# Side-chain replacements in a nanobody against a type IV pilus biogenesis protein

The starting design was a 119-residue nanobody (VHH) that could not be placed reliably on its target, a type IV pilus biogenesis protein from Rhodobacterales, or possibly one domain of it. All structures and binding outcomes here were computed rather than measured.

Target sequence: MTQSTPAPSNATTAQAATQENTLPLTGVTLIGTVIAPSGPTAFVRLARGAVKRVTPGDRINGAIVAAIGEGTLHLQRGSSVTALTMPGS

Starting design: QVQLQESGGGLVQSGGSLRLSCAASRNTLRNTFIGWYRQAPGNQRELVASIFDPYNILYVDSVKGRFTISRDIAENTVYLQMNSLNPEDTAVYYCKGVRYAGGREYSYWGKGTQVTVSS

Computed backbone of the complex, before any changes:
């Protein structure tokens, strides 16, 4: 399973349950979230350094953004859900 | 331990409606991702709709405008209102709960409820 920088996700249960190496989040970092009545937004830094603005339904490396909370980003691929969390919160 | 129980499946004519319920065994819906998934024979289990809170609702394209997901925190229940059903919606519907705490995922599947849409 791929590793997000802010989470201790080397030991993620959902990723371990599927145990697939098909959700590569290496180098992808959650750098911000905005929760507003118009809907939630997250900002991620991709492995090559680009910043991408995402909302639920968008894709990151083939995973679907399923939910965005305060300082969290939930990604869905198949039946697996995993999270990126803000660094150093 | 959280347990999820689906209900509301059954046989319905094309164009009809069903409401599925996913009841949680404890006060656990706060900060819990709930997704409805379906599996038709010969297919992989696929996401249909999910909810984390009223601002974090996702539908796949094939059900947008026909299905509505909602939750009732007081009843510990997530609902999937399915309108304008067609035979392609025939599947076993599962609910899955995912809670994240301390960088760990805790996940729970229900046992599934059959939805059959006759032409």

Residues are numbered sequentially along each chain, without an antibody numbering scheme. Each candidate was built on the running best, initially the starting design, by replacements in the binder's recognition loops, CDR1 to CDR3.

1. Y100N replaced a CDR3 tyrosine whose contacts were unknown. With this replacement, binding was predicted to stay about the same. The binder still had no dependable placement, so a small amide apparently offered no advantage over the ring.

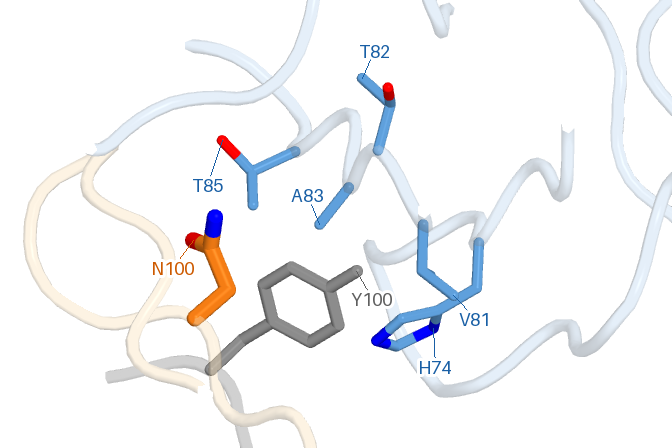
Y100N near target V81, A83 and T85, with the old side chain gray, the new one orange and target residues blue. Throughout, dashed lines are the polar contacts of just the one model drawn; the discussion ignores those that don't recur across predictions.

2. Y55L in CDR2 came with K96L and Y100D in CDR3, all at positions without established contacts. In silico, affinity declined relative to the running best. Placement remained uncertain, leaving no contacts to explain the decline.

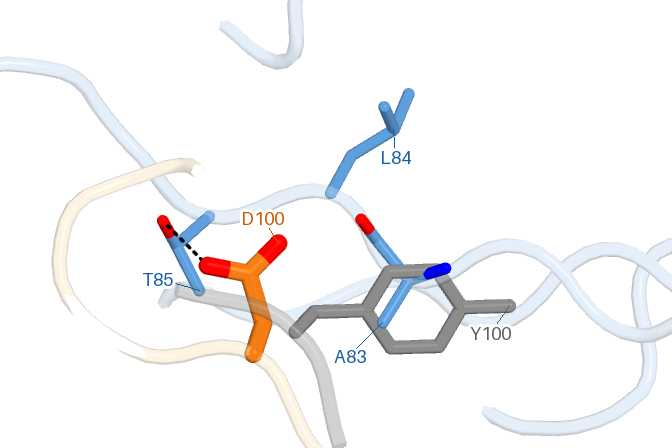
Y100D near target A83, L84 and T85, with the old binder laid onto the new pose.

3. Y100V exchanged the same CDR3 tyrosine for a small branched side chain. The candidate behaved as a greatly improved binder in the prediction and became the running best. It now had a defined pose, with V100 against target T85. A compact nonpolar group probably suited the threonine's methyl group better than tyrosine or asparagine did.

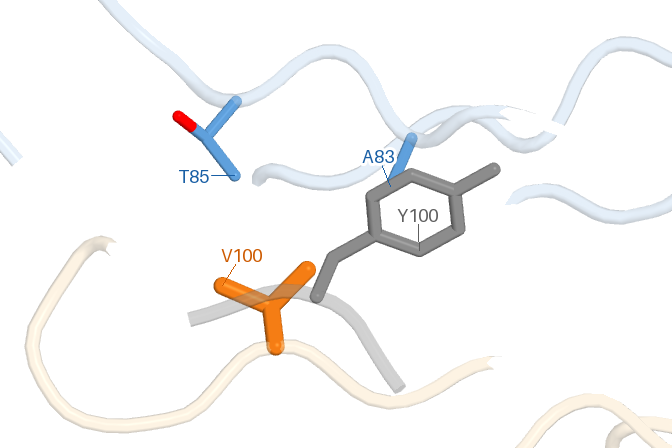
Y100V beside target A83 and T85, with the old binder laid onto the new pose.

4. L58F enlarged a CDR2 leucine that rested on target A66. This binder was predicted to engage the target far less tightly than the running best. The defined pose disappeared, perhaps because a rigid ring could not fit where leucine had.

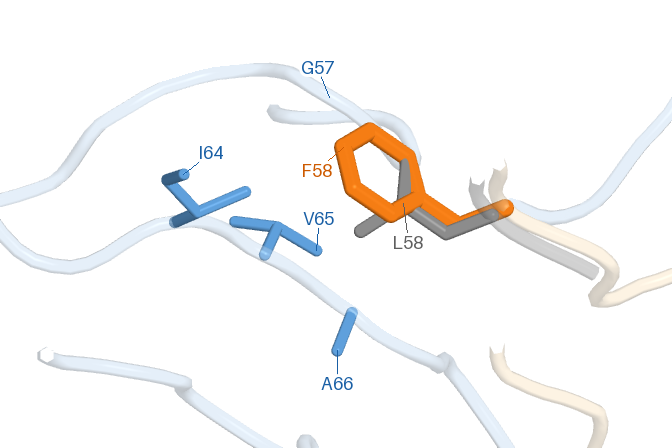
L58F near target I64, V65 and A66.

5. F52Q, Y55M and N56L altered CDR2. F52 had lain against target A67 and H74, Y55 had grazed P40, and N56 had contacted A67 and I68, hydrogen-bonding to the latter's backbone. With these replacements, binding was expected to weaken sharply. No reliable pose remained. Losing the F52 ring or the N56 amide could have been responsible, but neither was isolated.

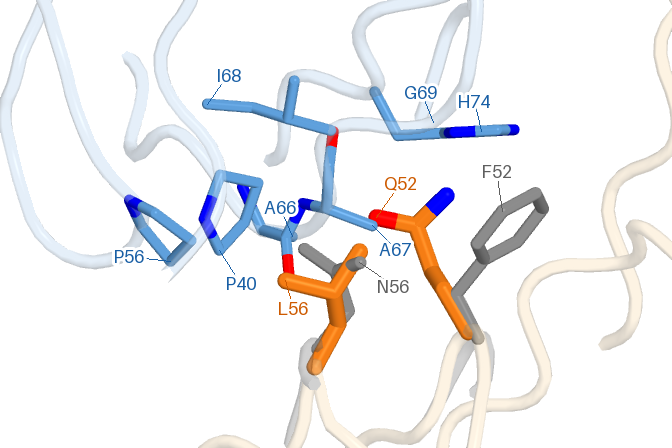
N56L and F52Q near target A67, I68 and H74, with the candidate laid onto the earlier pose.

6. F52L and Y55G were combined with V98I in CDR3. The old residues had touched target A67 and H74, P40 (faintly), and V81, respectively. Computed affinity fell far below that of the running best, and the binder could no longer be placed. Positions 52 and 98 stayed hydrophobic, so shape may have mattered, although glycine could also have loosened CDR2.

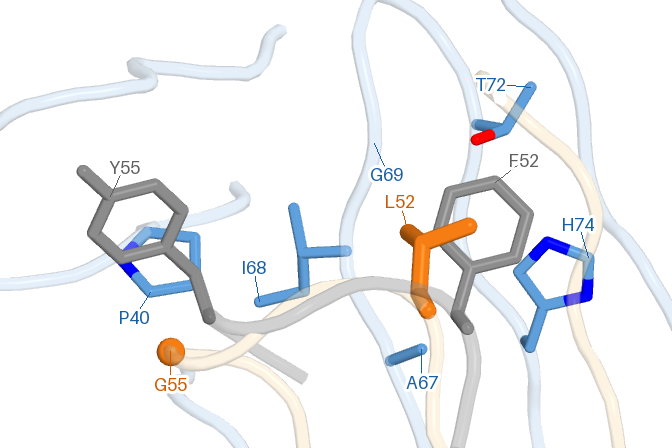
F52L and Y55G near target P40, A67 and H74.

7. N56H changed only the CDR2 asparagine that met target A67 and bonded to the I68 backbone. The candidate was modelled as a severely compromised binder, without a settled pose. A backbone hydrogen bond demands precise distance and direction, which the bulkier histidine probably could not supply.

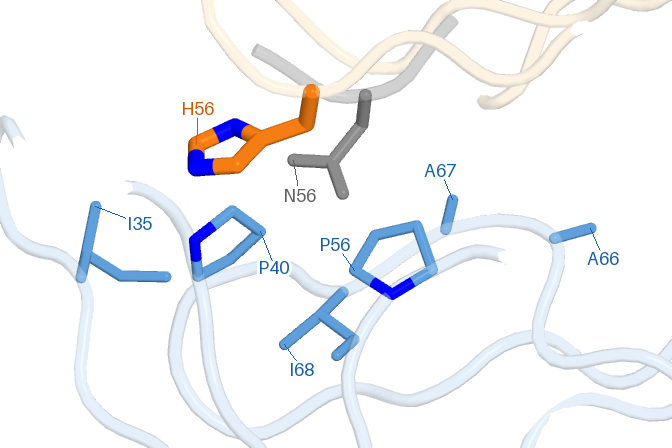
N56H near target A66, A67 and I68.

8. F33Y, F52G and L58M altered neighbouring contacts. F33 in CDR1 had covered target A66, A67, H74 and V81, a patch shared in part by binder F52 and L58. This binder was predicted to engage far less tightly than the running best. Its placement became uncertain. Removing the F52 ring plausibly left a gap, though the other replacements may have contributed.

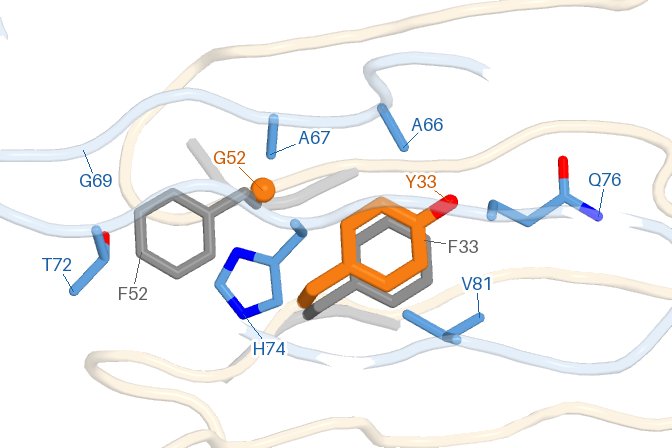
F33Y and F52G near target A66, A67 and H74, with the candidate laid onto the earlier pose.

9. E105Q neutralised a CDR3 glutamate that lay against target T82 and hydrogen-bonded to it and to the A83 backbone. With this replacement, binding was predicted to improve, and it was carried forward. In a shifted pose, Q105 still touched T82 and bonded to the backbones of both V81 and A83. An amide can donate as well as accept hydrogen bonds, which likely suited this target strand.

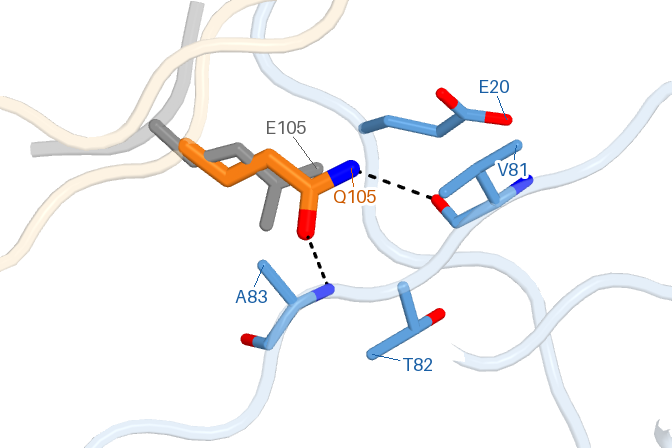
E105Q beside target V81, T82 and A83, with the old binder laid onto the new pose.

10. F33G removed the CDR1 ring covering target A66, A67, H74 and V81. In silico, affinity declined steeply relative to the running best. No trustworthy pose survived, suggesting that this patch needed a substantial side chain to fill it.

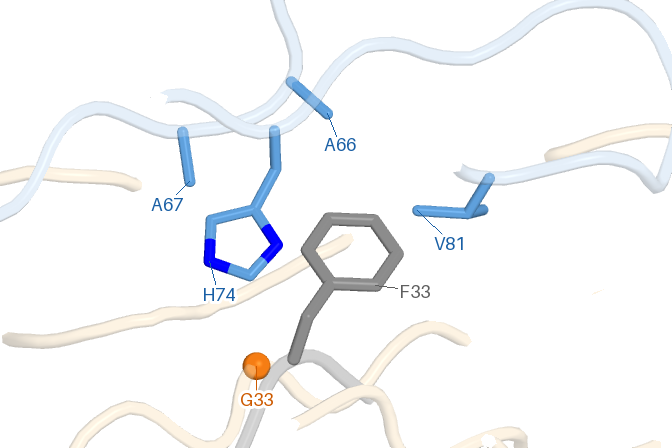
F33G near target A66, A67, H74 and V81.

11. F33Y added a hydroxyl to that ring, while Y55R and S107Y replaced residues that only brushed the target, the former at P40 and the latter, in CDR3, at Q15, A16 and T18. The candidate behaved as a compromised binder in the prediction. As the pose shifted, R55 bonded to the target backbone at A36 and P37, and Y107 to T82. However, Y33 lacked the A67 contact, binder L58 left I64, and Q105 lost its V81 bond and T82 packing. These losses apparently outweighed the gains.

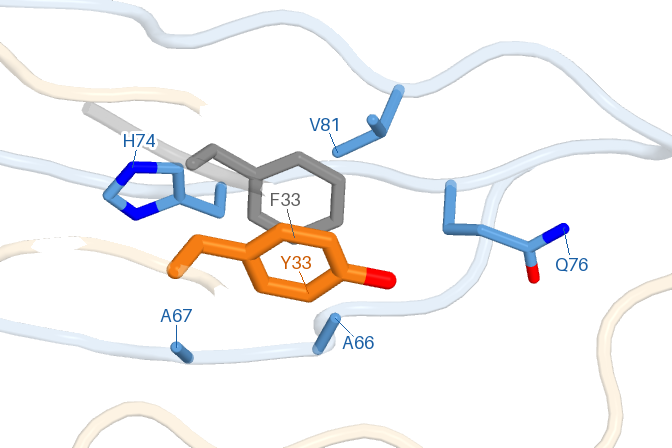
F33Y near target A66, H74 and V81.

12. Q105F replaced the glutamine bonded to the backbone of target V81 and A83. This binder was expected to engage much less tightly than the running best. The pose moved, bringing F105 against T82 and A83 and binder Y55 against P37. Nonpolar contact seemed a poor substitute for the lost hydrogen bonds.

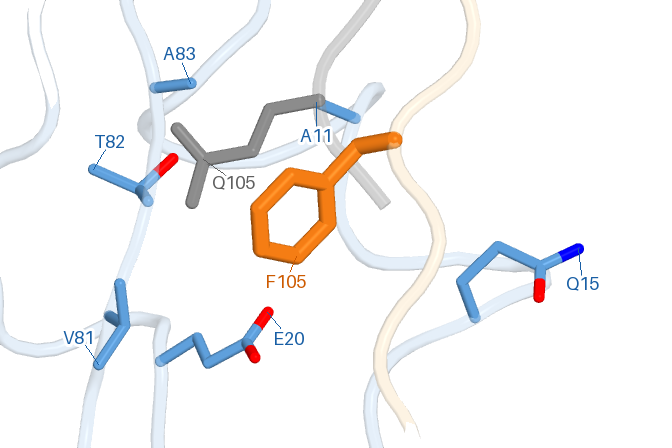
Q105F near target V81, T82 and A83.

13. Y55S shortened the CDR2 tyrosine that skimmed target P40. With this replacement, predicted binding stayed about the same, and the running best was unchanged. Serine also skimmed P40 despite a shift in pose, suggesting that the ring had contributed little.

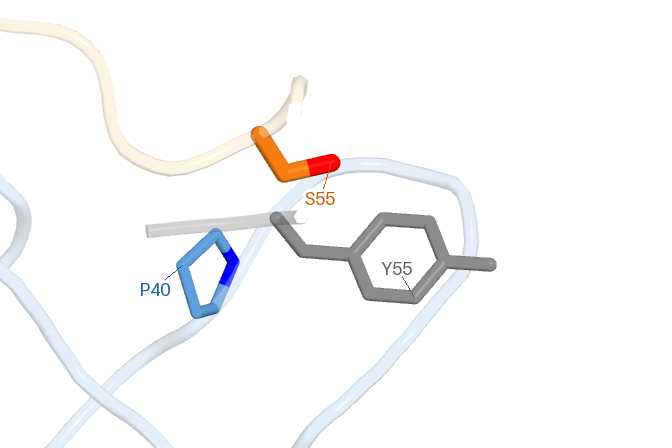
Y55S near target P40.

14. F33L and F52I replaced the rings over target A66, A67, H74 and V81, while Y108V changed a CDR3 residue grazing Q15. Computed affinity dropped far below that of the running best. L33 retained only H74, I52 retained only A67, and V108 had no lasting contact. Shrinking both rings probably left the patch poorly covered.

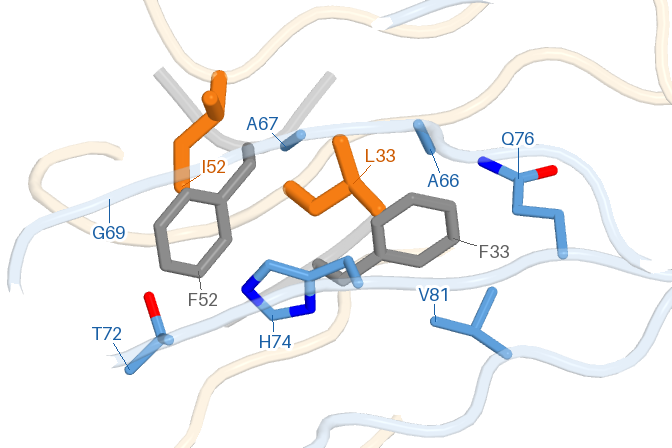
F33L and F52I near target A66, A67, H74 and V81.

15. L58I, Q105R and Y108Q came together. L58 had rested on target I64 and A66, Q105 had bonded to V81 and A83, and Y108 had grazed Q15. The candidate was modelled as a much poorer binder. In a shifted pose, I58 additionally reached target P56, while Q108 made no steady contact. R105 formed a salt bridge with target E20 and kept the V81 bond but lost the A83 bond, possibly a costly trade, though no replacement was isolated.

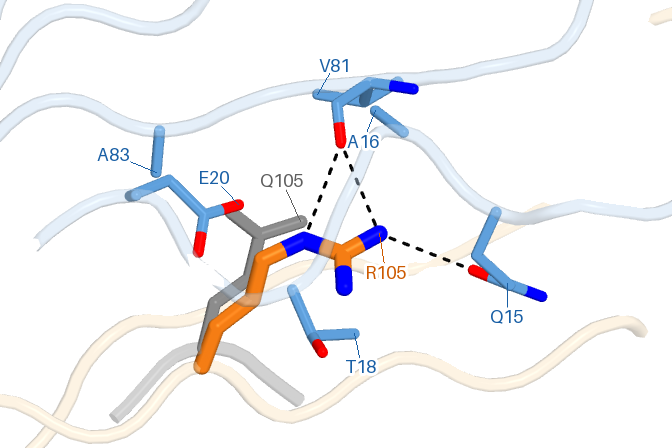
Q105R near target E20, V81 and A83, with the old binder laid onto the new pose.

16. F33L, Y55S and S107D replaced the ring over target A66, A67, H74 and V81, and the residues lightly touching P40 and the Q15 region. This binder was predicted to engage more tightly than the running best, and took its place. The pose shifted, with L33 holding A66, H74 and V81, S55 brushing P40 and P56, and D107 lacking a steady partner. Binder Q105 no longer rested on T82. These contacts did not explain the gain, but leucine's tolerance here pointed to F52I or Y108V as a likely liability in candidate 14.

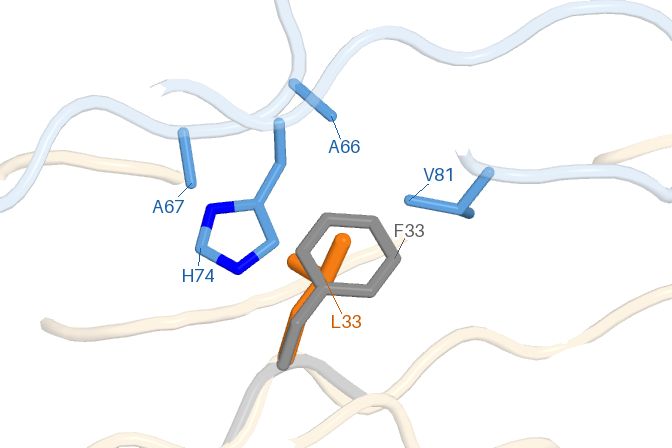
F33L near target A66, H74 and V81, with the old binder laid onto the new pose.

17. F52S removed the CDR2 ring lying on target A67 and H74. With this replacement, binding was predicted to weaken greatly. Serine scarcely reached A67, the pose moved, and binder Q105 lost its packing against A83. The ring's breadth had probably helped to seat the whole binder.

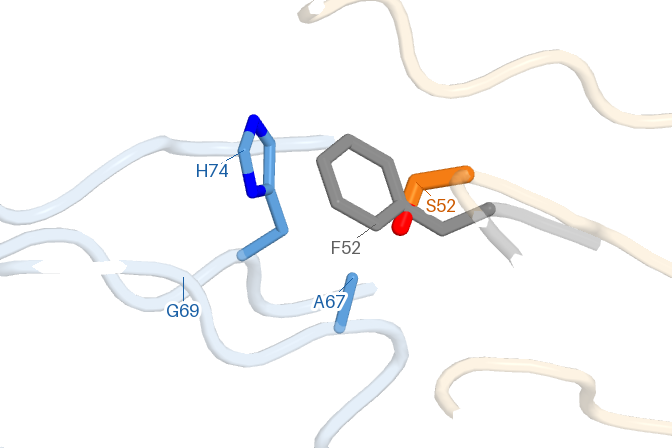
F52S near target A67, G69 and H74.

18. S50D, F52P and N56F remodelled CDR2. S50 had brushed target A66, F52 had covered A67 and H74, and N56 had touched A67 and bonded to the I68 backbone. In silico, affinity declined drastically relative to the running best. No credible pose emerged. Added charge, a distorted loop or the lost contacts could each have contributed.

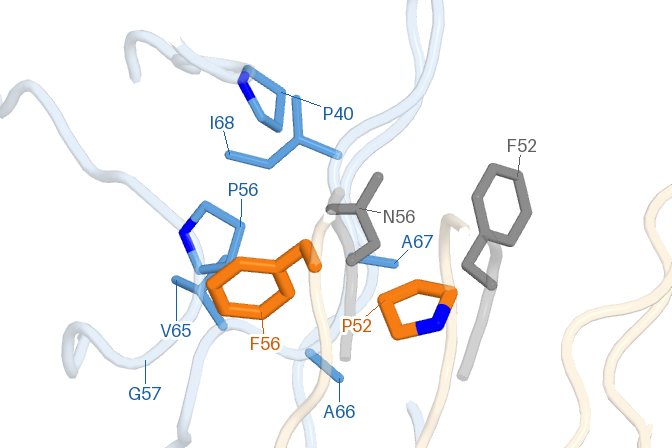
N56F and F52P near target A66, A67 and I68, with the candidate laid onto the earlier pose.

Candidate 16 was the best overall, carrying F33L, Y55S, Y100V, E105Q and S107D. It had a well-defined modelled interface and was predicted to bind far better than the starting design.

Final design: QVQLQESGGGLVQSGGSLRLSCAASRNTLRNTLIGWYRQAPGNQRELVASIFDPSNILYVDSVKGRFTISRDIAENTVYLQMNSLNPEDTAVYYCKGVRVAGGRQYDYWGKGTQVTVSS

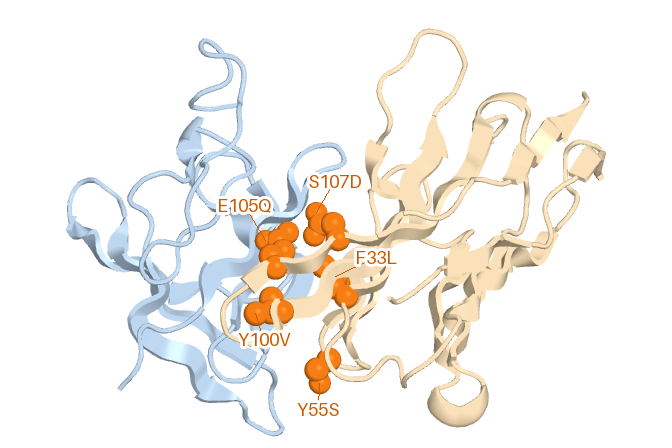
The final complex, with the target pale blue, the binder pale orange and side chains that differ from the start as orange spheres.

The predictions favored hydrophobic coverage of the target's strands. Binder F52 lay over A67 and H74, L58 over I64 and A66, V98 over V81, and leucine or phenylalanine at 33 over A66, H74 and V81. A compact nonpolar valine at 100 first established a pose, although its T85 contact was not among the final design's main ones.

They also favored neutral amides facing the target backbone, with binder N56 bonding to I68 and Q105 to V81 and A83. Binder K96 bonded to the S79 backbone, while framework residues Y37, R45, L47 and W109, never varied, gathered around target Q76 and S79. Peripheral binder positions 55 and 107 accepted serine and aspartate.

The predictions argued against stripping the side chain from 33, giving up the ring at 52, or placing rings at 56, 58 or 105. Extra hydrogen bonds or a salt bridge at the rim did not rescue candidates whose central contacts had eroded.